Biochemist: The target is an antibiotic biosynthesis monooxygenase from Gammaproteobacteria, or possibly one domain of it: MAKVVLKGHIIIPKTNRQVILDELKKHIDLTRQESGCLIFQITQDNSDADKFWVYEEFVNKEAFDLHQARVHLSDWGRVSCGVQRYYEPLIVVD

The starting binder is a nanobody of 118 residues: EVQLVESGGGLVQPGGSLTLSCAASGFTFSSSIMAWYRQAPGKKRELVAAITKSGYMLYMDSVKGRFTISRDNAKNSVYLQMNSLRAEDTAVYYCARFEVGRGPSFSWGQGTLVTVSS

Where does it sit?

Structural biologist: Against a largely helical stretch of the target, from Glu62 to Asp75, and the nearby loop from Glu34 to Gly36. It uses both its CDR loops and its framework. Numbering runs sequentially along each chain, with no antibody scheme. Every structure and outcome we discuss is a computed prediction, not a measurement.

Biochemist: What happens in the first round, with F98Y?

Structural biologist: The binder's Phe98, in CDR3, rests against the target's Gln68, Ala69 and His72. Tyrosine scores about the same, so the starting sequence remains the working design. The new ring keeps only the Ala69 contact, and the binder's Tyr37 loses its hydrogen bond to that residue's backbone, at no evident cost.

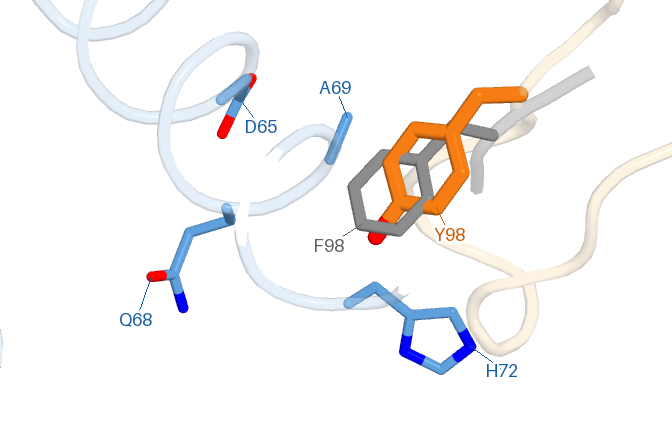
F98Y, with the old side chain in gray, the new one in orange, and target Asp65, Gln68, Ala69 and His72 in blue. Throughout, dashed lines are the polar contacts of just the one model drawn; the text goes by what most predictions agree on, which may be fewer bonds.

Biochemist: And the same substitution further along CDR3, F106Y?

Structural biologist: Phe106 lies against the target's Ala69, His72 and Leu73. This also scores about level and is not kept. Tyrosine preserves those contacts and hydrogen-bonds to the Ala69 backbone, but the binder's Tyr37 loses its bond there, so one may simply replace the other.

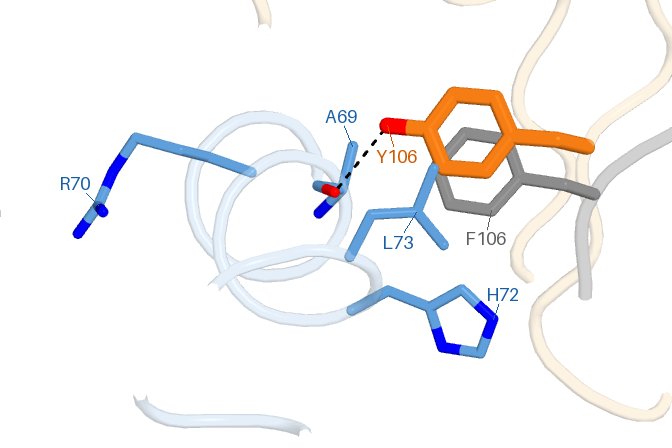
F106Y beside target Ala69, Arg70, His72 and Leu73.

Biochemist: What about Y56N with L58E, in CDR2?

Structural biologist: Tyr56 hydrogen-bonds to the target's Ser35 and the backbone of Gly36, and packs against Ala63 and Leu66. The binder's Leu58 touches target Glu34 and Leu66. The pair scores far below the working design, and the binder cannot be placed reliably. Stripping hydrophobic cover from Leu66 could be responsible, as could putting a negative charge near Glu34.

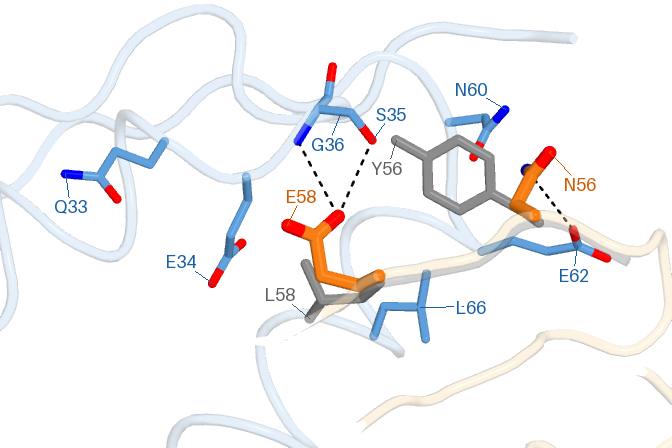
Y56N and L58E with the target's Gln33 to Gly36, Asn60, Glu62 and Leu66.

Biochemist: How does P104N fare?

Structural biologist: Pro104, in CDR3, leans on the target's His72. Predicted binding is essentially unchanged, and proline stays. The asparagine hydrogen-bonds to His72 through its backbone, which suggests the side chain matters little. A new bond between binder Asp61 and target Gln33 brings no clear benefit.

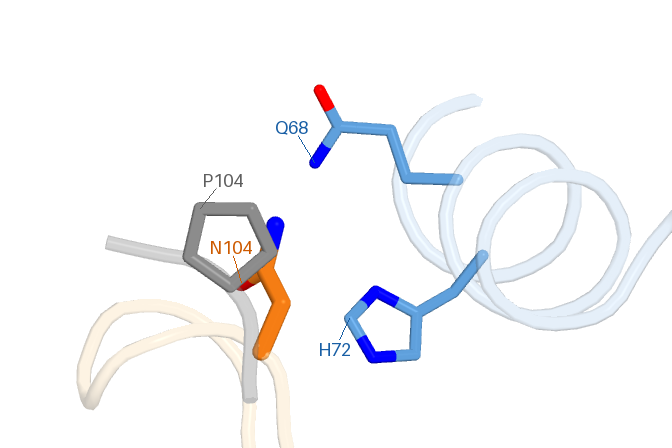
P104N near target Gln68 and His72.

Biochemist: Back in CDR2, what do I51P and T52M do together?

Structural biologist: Ile51 only grazes the target's Leu66, while Thr52 hydrogen-bonds to target Glu62 and nestles against both Glu62 and Leu66. The variant is expected to be a much weaker binder, with no dependable pose. Methionine lacks the hydroxyl and needs more room, and proline may distort the backbone. This round cannot separate those effects.

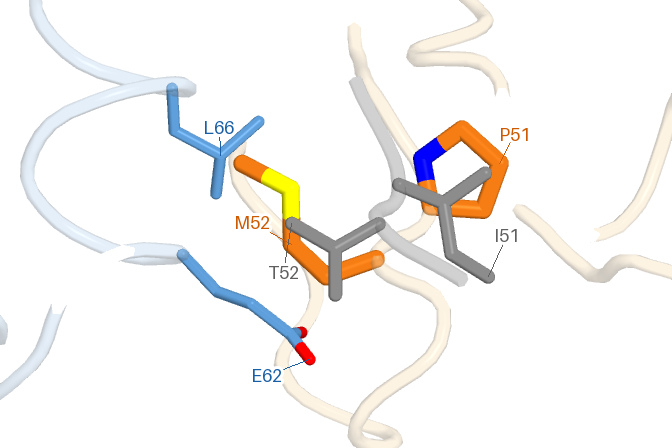
I51P and T52M laid onto the earlier design's pose, with target Glu62 and Leu66.

Biochemist: And S54K combined with F98N?

Structural biologist: Ser54, in CDR2, also hydrogen-bonds to the target's Glu62, and Phe98 covers target Gln68, Ala69 and His72. This scores below the working design. The placement is too uncertain to read contacts from. Lysine might seem a natural partner for glutamate, but losing a short hydrogen-bond donor, an aromatic ring or both may outweigh any attraction.

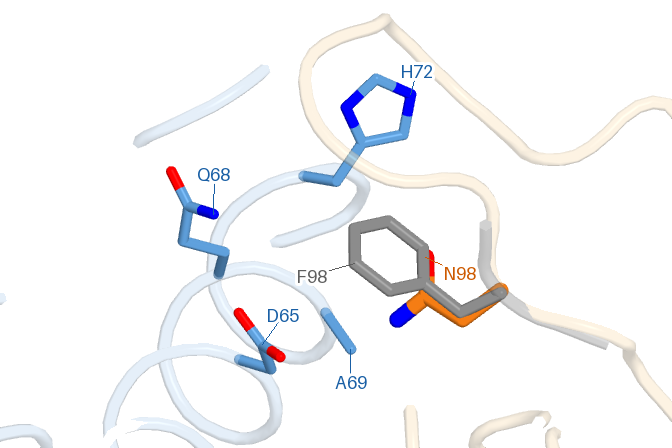
F98N superimposed on the earlier design's pose, with target Asp65, Gln68, Ala69 and His72.

Biochemist: What does T52S do on its own?

Structural biologist: It removes a methyl group from the threonine that meets the target's Glu62 and Leu66. The result scores above the starting sequence and becomes the working design. Serine keeps the hydrogen bond and both packing contacts, so perhaps the smaller side chain fits more easily. That is an inference, since the contacts show no gain: binder Tyr37 loses its bond to target Ala69, and binder Val100 eases away from target Asp65.

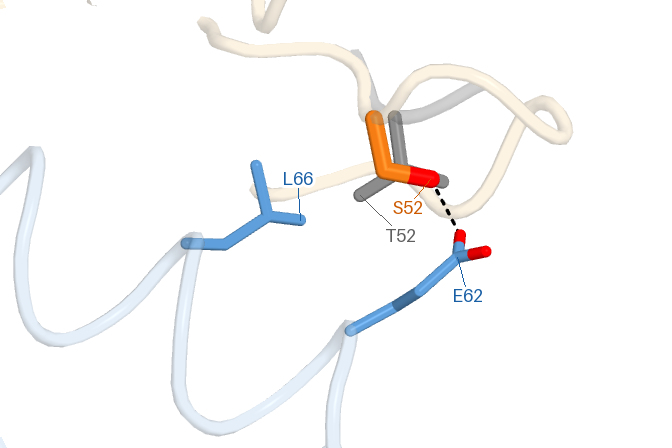
T52S beside target Glu62 and Leu66.

Biochemist: From there, how about S52Y with S54H?

Structural biologist: Both serines hydrogen-bond to the target's Glu62. With the two replaced, the design scores far below the working one, and no convincing complex emerges. Tyrosine and histidine can donate hydrogen bonds too, but their rings probably put the donors too far out for a carboxylate so close to the loop.

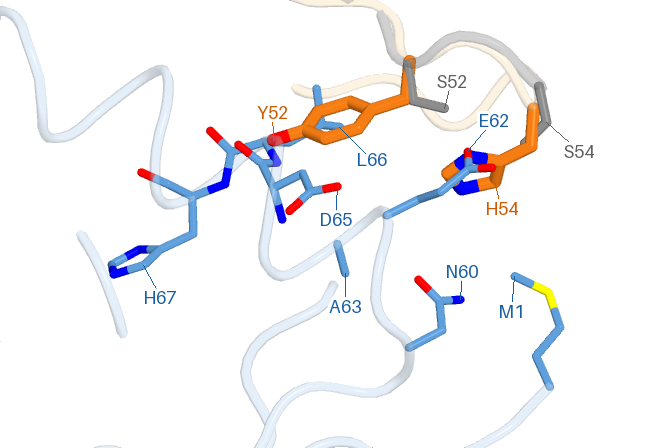
S52Y and S54H laid onto the earlier design's pose, with target residues including Asn60, Glu62, Asp65 and Leu66.

Biochemist: And I51Y with S52R?

Structural biologist: Ile51 has only its glancing contact with target Leu66, whereas Ser52 touches that leucine and bonds to target Glu62. A much weaker binder is expected, and its position is unresolved. Arginine could in principle form a salt bridge with the glutamate, but it may be too long for this space. The tyrosine could also disturb the binder's own packing.

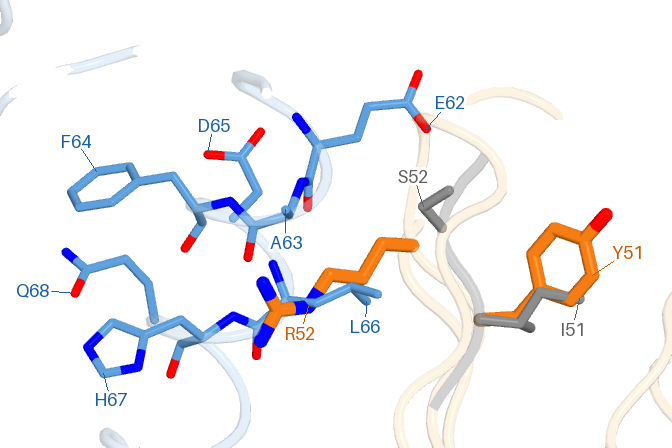
I51Y and S52R overlaid on the earlier design's pose, along the target stretch from Glu62 to Gln68.

Biochemist: What comes of V100N, in CDR3?

Structural biologist: Val100 now just brushes the target's Asp65. The substitution makes no real predicted difference and is dropped. Asparagine brushes target Gln68 instead, so this position seems to lie at the fringe of the interface.

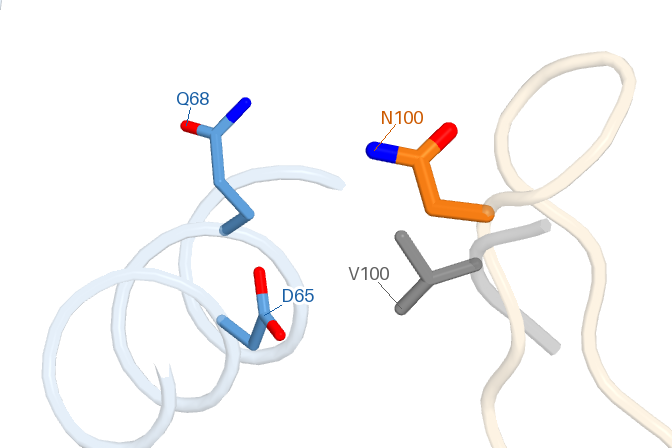
V100N near target Asp65 and Gln68.

Biochemist: What about asparagine at another CDR3 position, F106N?

Structural biologist: In the working design, Phe106 packs against the target's His72 and Leu73. Asparagine scores below it and makes no lasting contact with the target. A short polar side chain probably cannot cover the surface the ring did, and added contacts elsewhere, such as binder Lys44 against target Arg78, do not make up the difference.

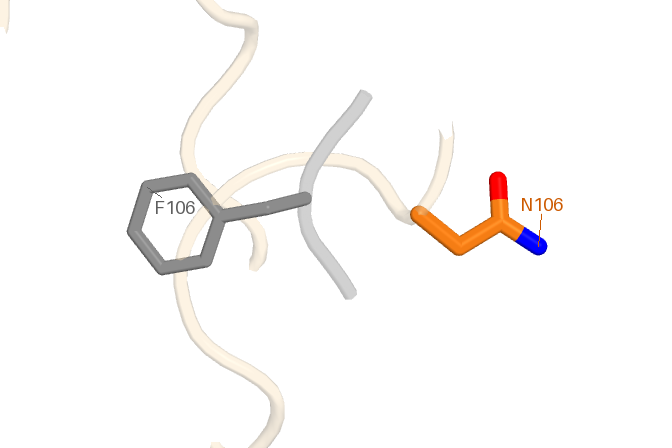
F106N, with the old binder laid onto the new pose.

Biochemist: And F106Y again, now with Ser52 present?

Structural biologist: It replaces the same ring on target His72 and Leu73. This time the variant is expected to be a stronger binder, so the working design now carries T52S and F106Y. Tyrosine keeps the packing and adds a hydrogen bond to the backbone of target Ala69. Earlier, that bond came at the expense of the one from binder Tyr37. Here the Tyr37 bond is already gone, which may make the new one a net gain.

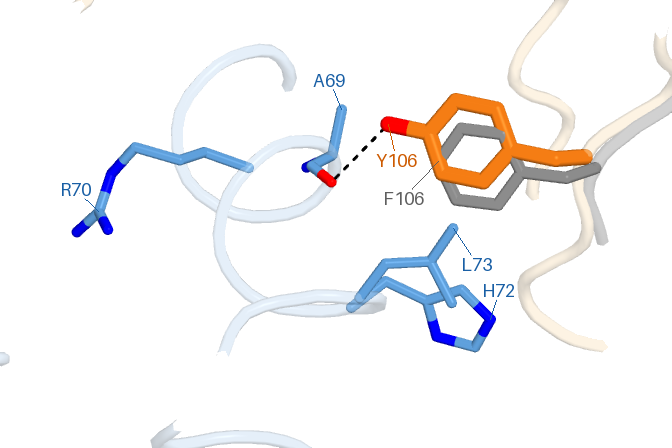
F106Y with target Ala69, Arg70, His72 and Leu73.

Biochemist: How does Y106G compare?

Structural biologist: Tyr106 supplies that bond to target Ala69, along with packing against His72 and Leu73. Glycine scores below the working design. The position no longer holds any steady contact, and the salt bridge from binder Lys44 to target Asp75 disappears too. Removing the ring likely leaves this patch uncovered and may loosen CDR3.

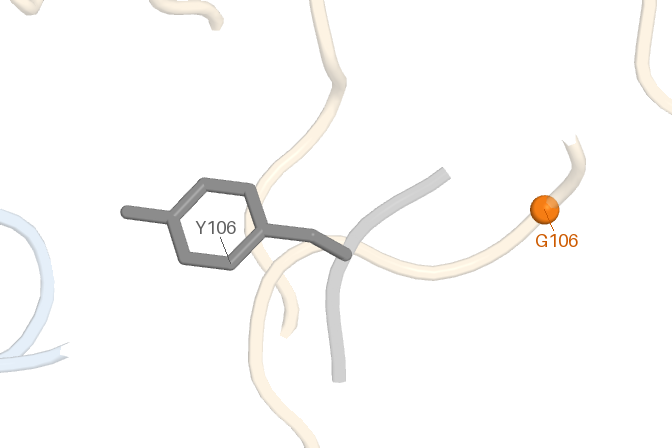
Y106G, with the old binder superimposed on the new pose.

Biochemist: And next door, S105H?

Structural biologist: Ser105 hardly reaches the target's His72. The two versions score about alike, and serine stays. Histidine makes the same faint contact, so its extra bulk apparently finds nothing useful to do.

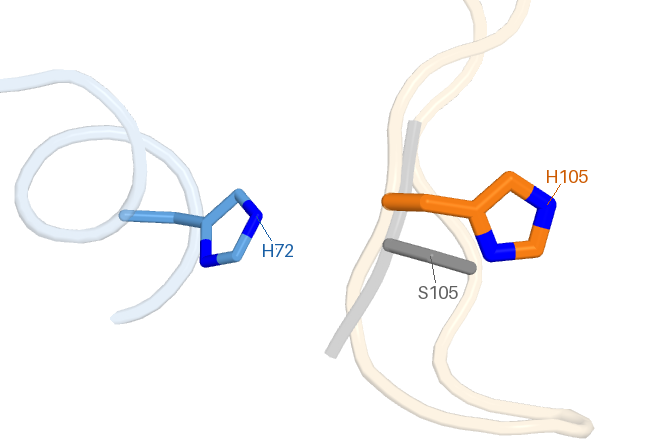
S105H near target His72.

Biochemist: What happens when S52R is paired with Y106N?

Structural biologist: Ser52 bonds to target Glu62 beside Leu66, and Tyr106 bonds to target Ala69 while covering His72 and Leu73. This round scores far below the working design and gives no trustworthy pose. Asparagine at 106 is already unfavorable alone, and arginine may add crowding at 52, though its share is not isolated.

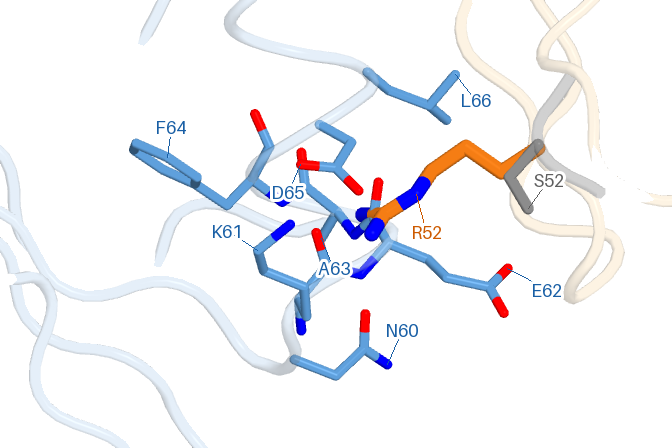
S52R laid onto the earlier design's pose, along the target stretch from Asn60 to Leu66.

Biochemist: What about P104L?

Structural biologist: Pro104 at this stage has both packing and a backbone hydrogen bond with the target's His72. Leucine scores on a par with it and is not carried forward. It keeps those contacts and reaches target Ala69, but the binder's Tyr106 loses its hydrogen bond there. The gain and loss may cancel.

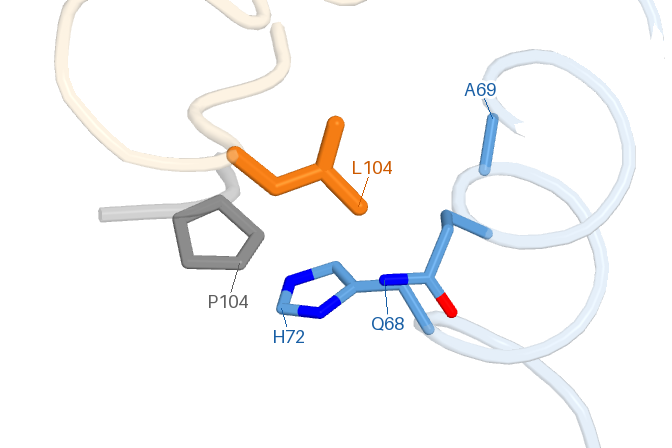
P104L beside target Gln68, Ala69 and His72.

Biochemist: And S52F, with nothing else changed?

Structural biologist: Ser52 is tucked against the target's Glu62 and Leu66, hydrogen-bonding to the glutamate. With phenylalanine, the design is expected to be a far weaker binder, and it has no reliable placement. So one bulky side chain here is enough to do the damage. Crowding, loss of the hydroxyl or both would fit every large residue tried at 52.

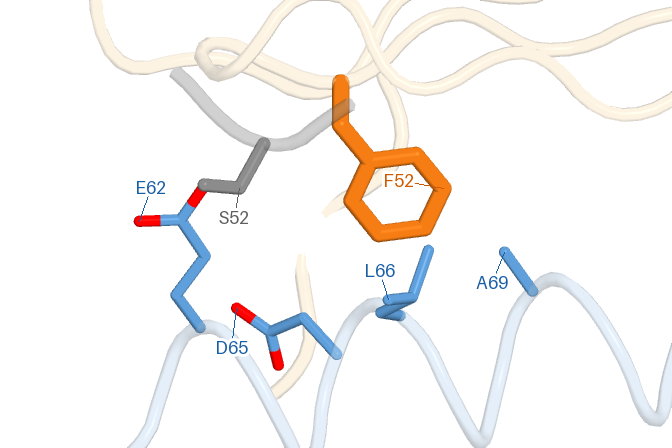
S52F overlaid on the earlier design's pose, with target Glu62, Asp65, Leu66 and Ala69.

Biochemist: What do M57P and V100L do together?

Structural biologist: Met57, in CDR2, only skims the target's Ser35 and Leu66, and Val100 has no consistent target contact. The pair scores far above the working design, and both substitutions are kept. Proline still only skims those residues, and leucine makes no steady contact either.

The gains appear elsewhere. The binder's Tyr59 now hydrogen-bonds through its backbone to target Ser35, including a backbone-to-backbone bond. Binder Tyr56 gains packing against target Glu62 and leaves Val59, while binder Lys53 and the Ser54 backbone give up contacts with that glutamate. Proline restricts the backbone, so it may hold CDR2 in a shape that pairs with the target loop. Neither substitution appears alone, however, so the credit belongs to the pair.

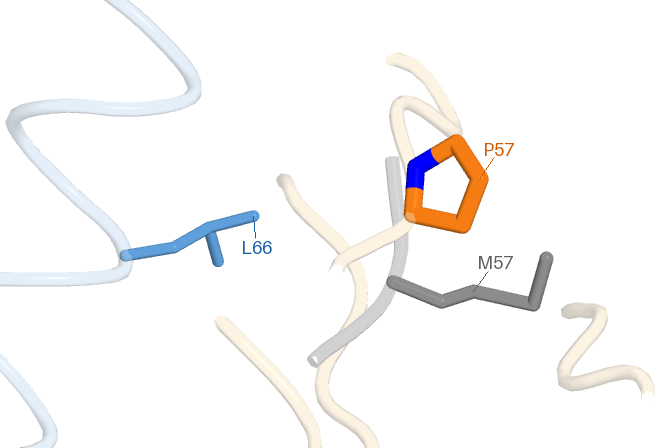
M57P near target Leu66.

Biochemist: How does Y106L fare in that background?

Structural biologist: Tyr106 here bonds to the backbone of target Ala69 and packs against Ala69 and Leu73. Leucine scores below it, so tyrosine stays. Only the Leu73 contact survives at this position, while binder Phe98 loses target His72 and binder Trp108 loses target Leu73. Hydrophobicity alone seems insufficient without the ring's reach and its hydroxyl.

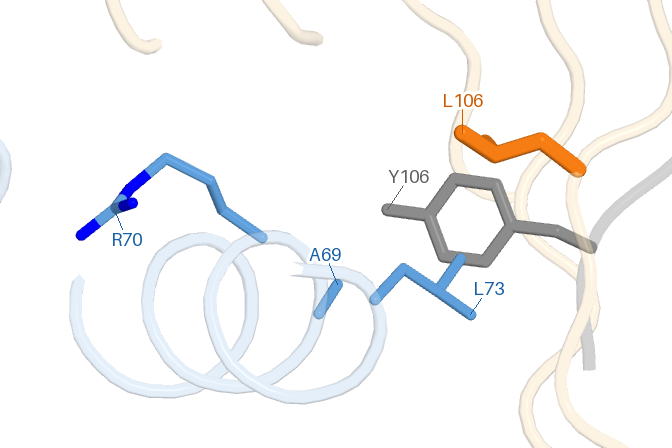
Y106L beside target Ala69, Arg70 and Leu73.

Biochemist: Which design comes out best overall?

Structural biologist: The one carrying T52S, M57P, V100L and F106Y. It scores far above the start, and its interface is predicted with confidence. Its sequence is: EVQLVESGGGLVQPGGSLTLSCAASGFTFSSSIMAWYRQAPGKKRELVAAISKSGYPLYMDSVKGRFTISRDNAKNSVYLQMNSLRAEDTAVYYCARFELGRGPSYSWGQGTLVTVSS

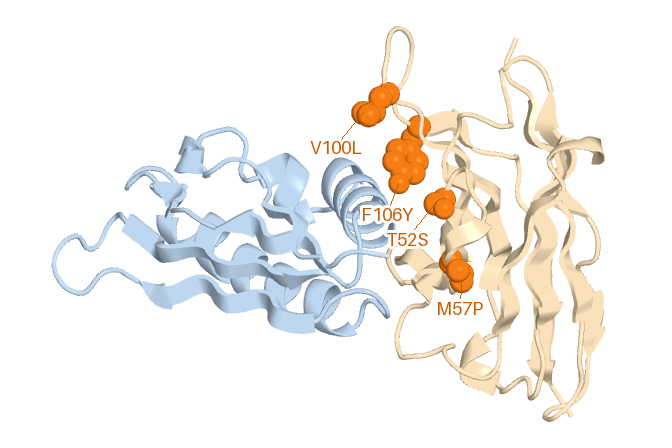
The whole final complex, with the target in pale blue, the binder in pale orange and the side chains that differ from the start as orange spheres.

Biochemist: So what does this target want from a binder?

Structural biologist: Around the target's Glu62, the predictions favor small hydroxyl side chains. Serine is preferred to threonine at binder position 52, and Ser54 shares the glutamate, though it is only ever changed alongside another residue. The binder's Tyr56 and Leu58 give target Leu66 hydrophobic cover, and the backbones of binder Tyr59 and Asp61 pair with target Ser35 and Gln33. Pro57 and Leu100 are favored together, despite hardly touching the target.

Around the target's Ala69, His72 and Leu73, the predictions favor aromatic rings: phenylalanine or tyrosine at binder position 98, and tyrosine at 106 once Ser52 is present. Framework Tyr37 and Trp108 also cover target Leu73, and framework Lys44 pairs with target Asp75, although no round varies them. Binder positions 104 and 105 tolerate the substitutions tried.

The changes to avoid are bulk at 52, a small or non-aromatic residue at 106, and swapping Tyr56 and Leu58 together for polar or acidic side chains.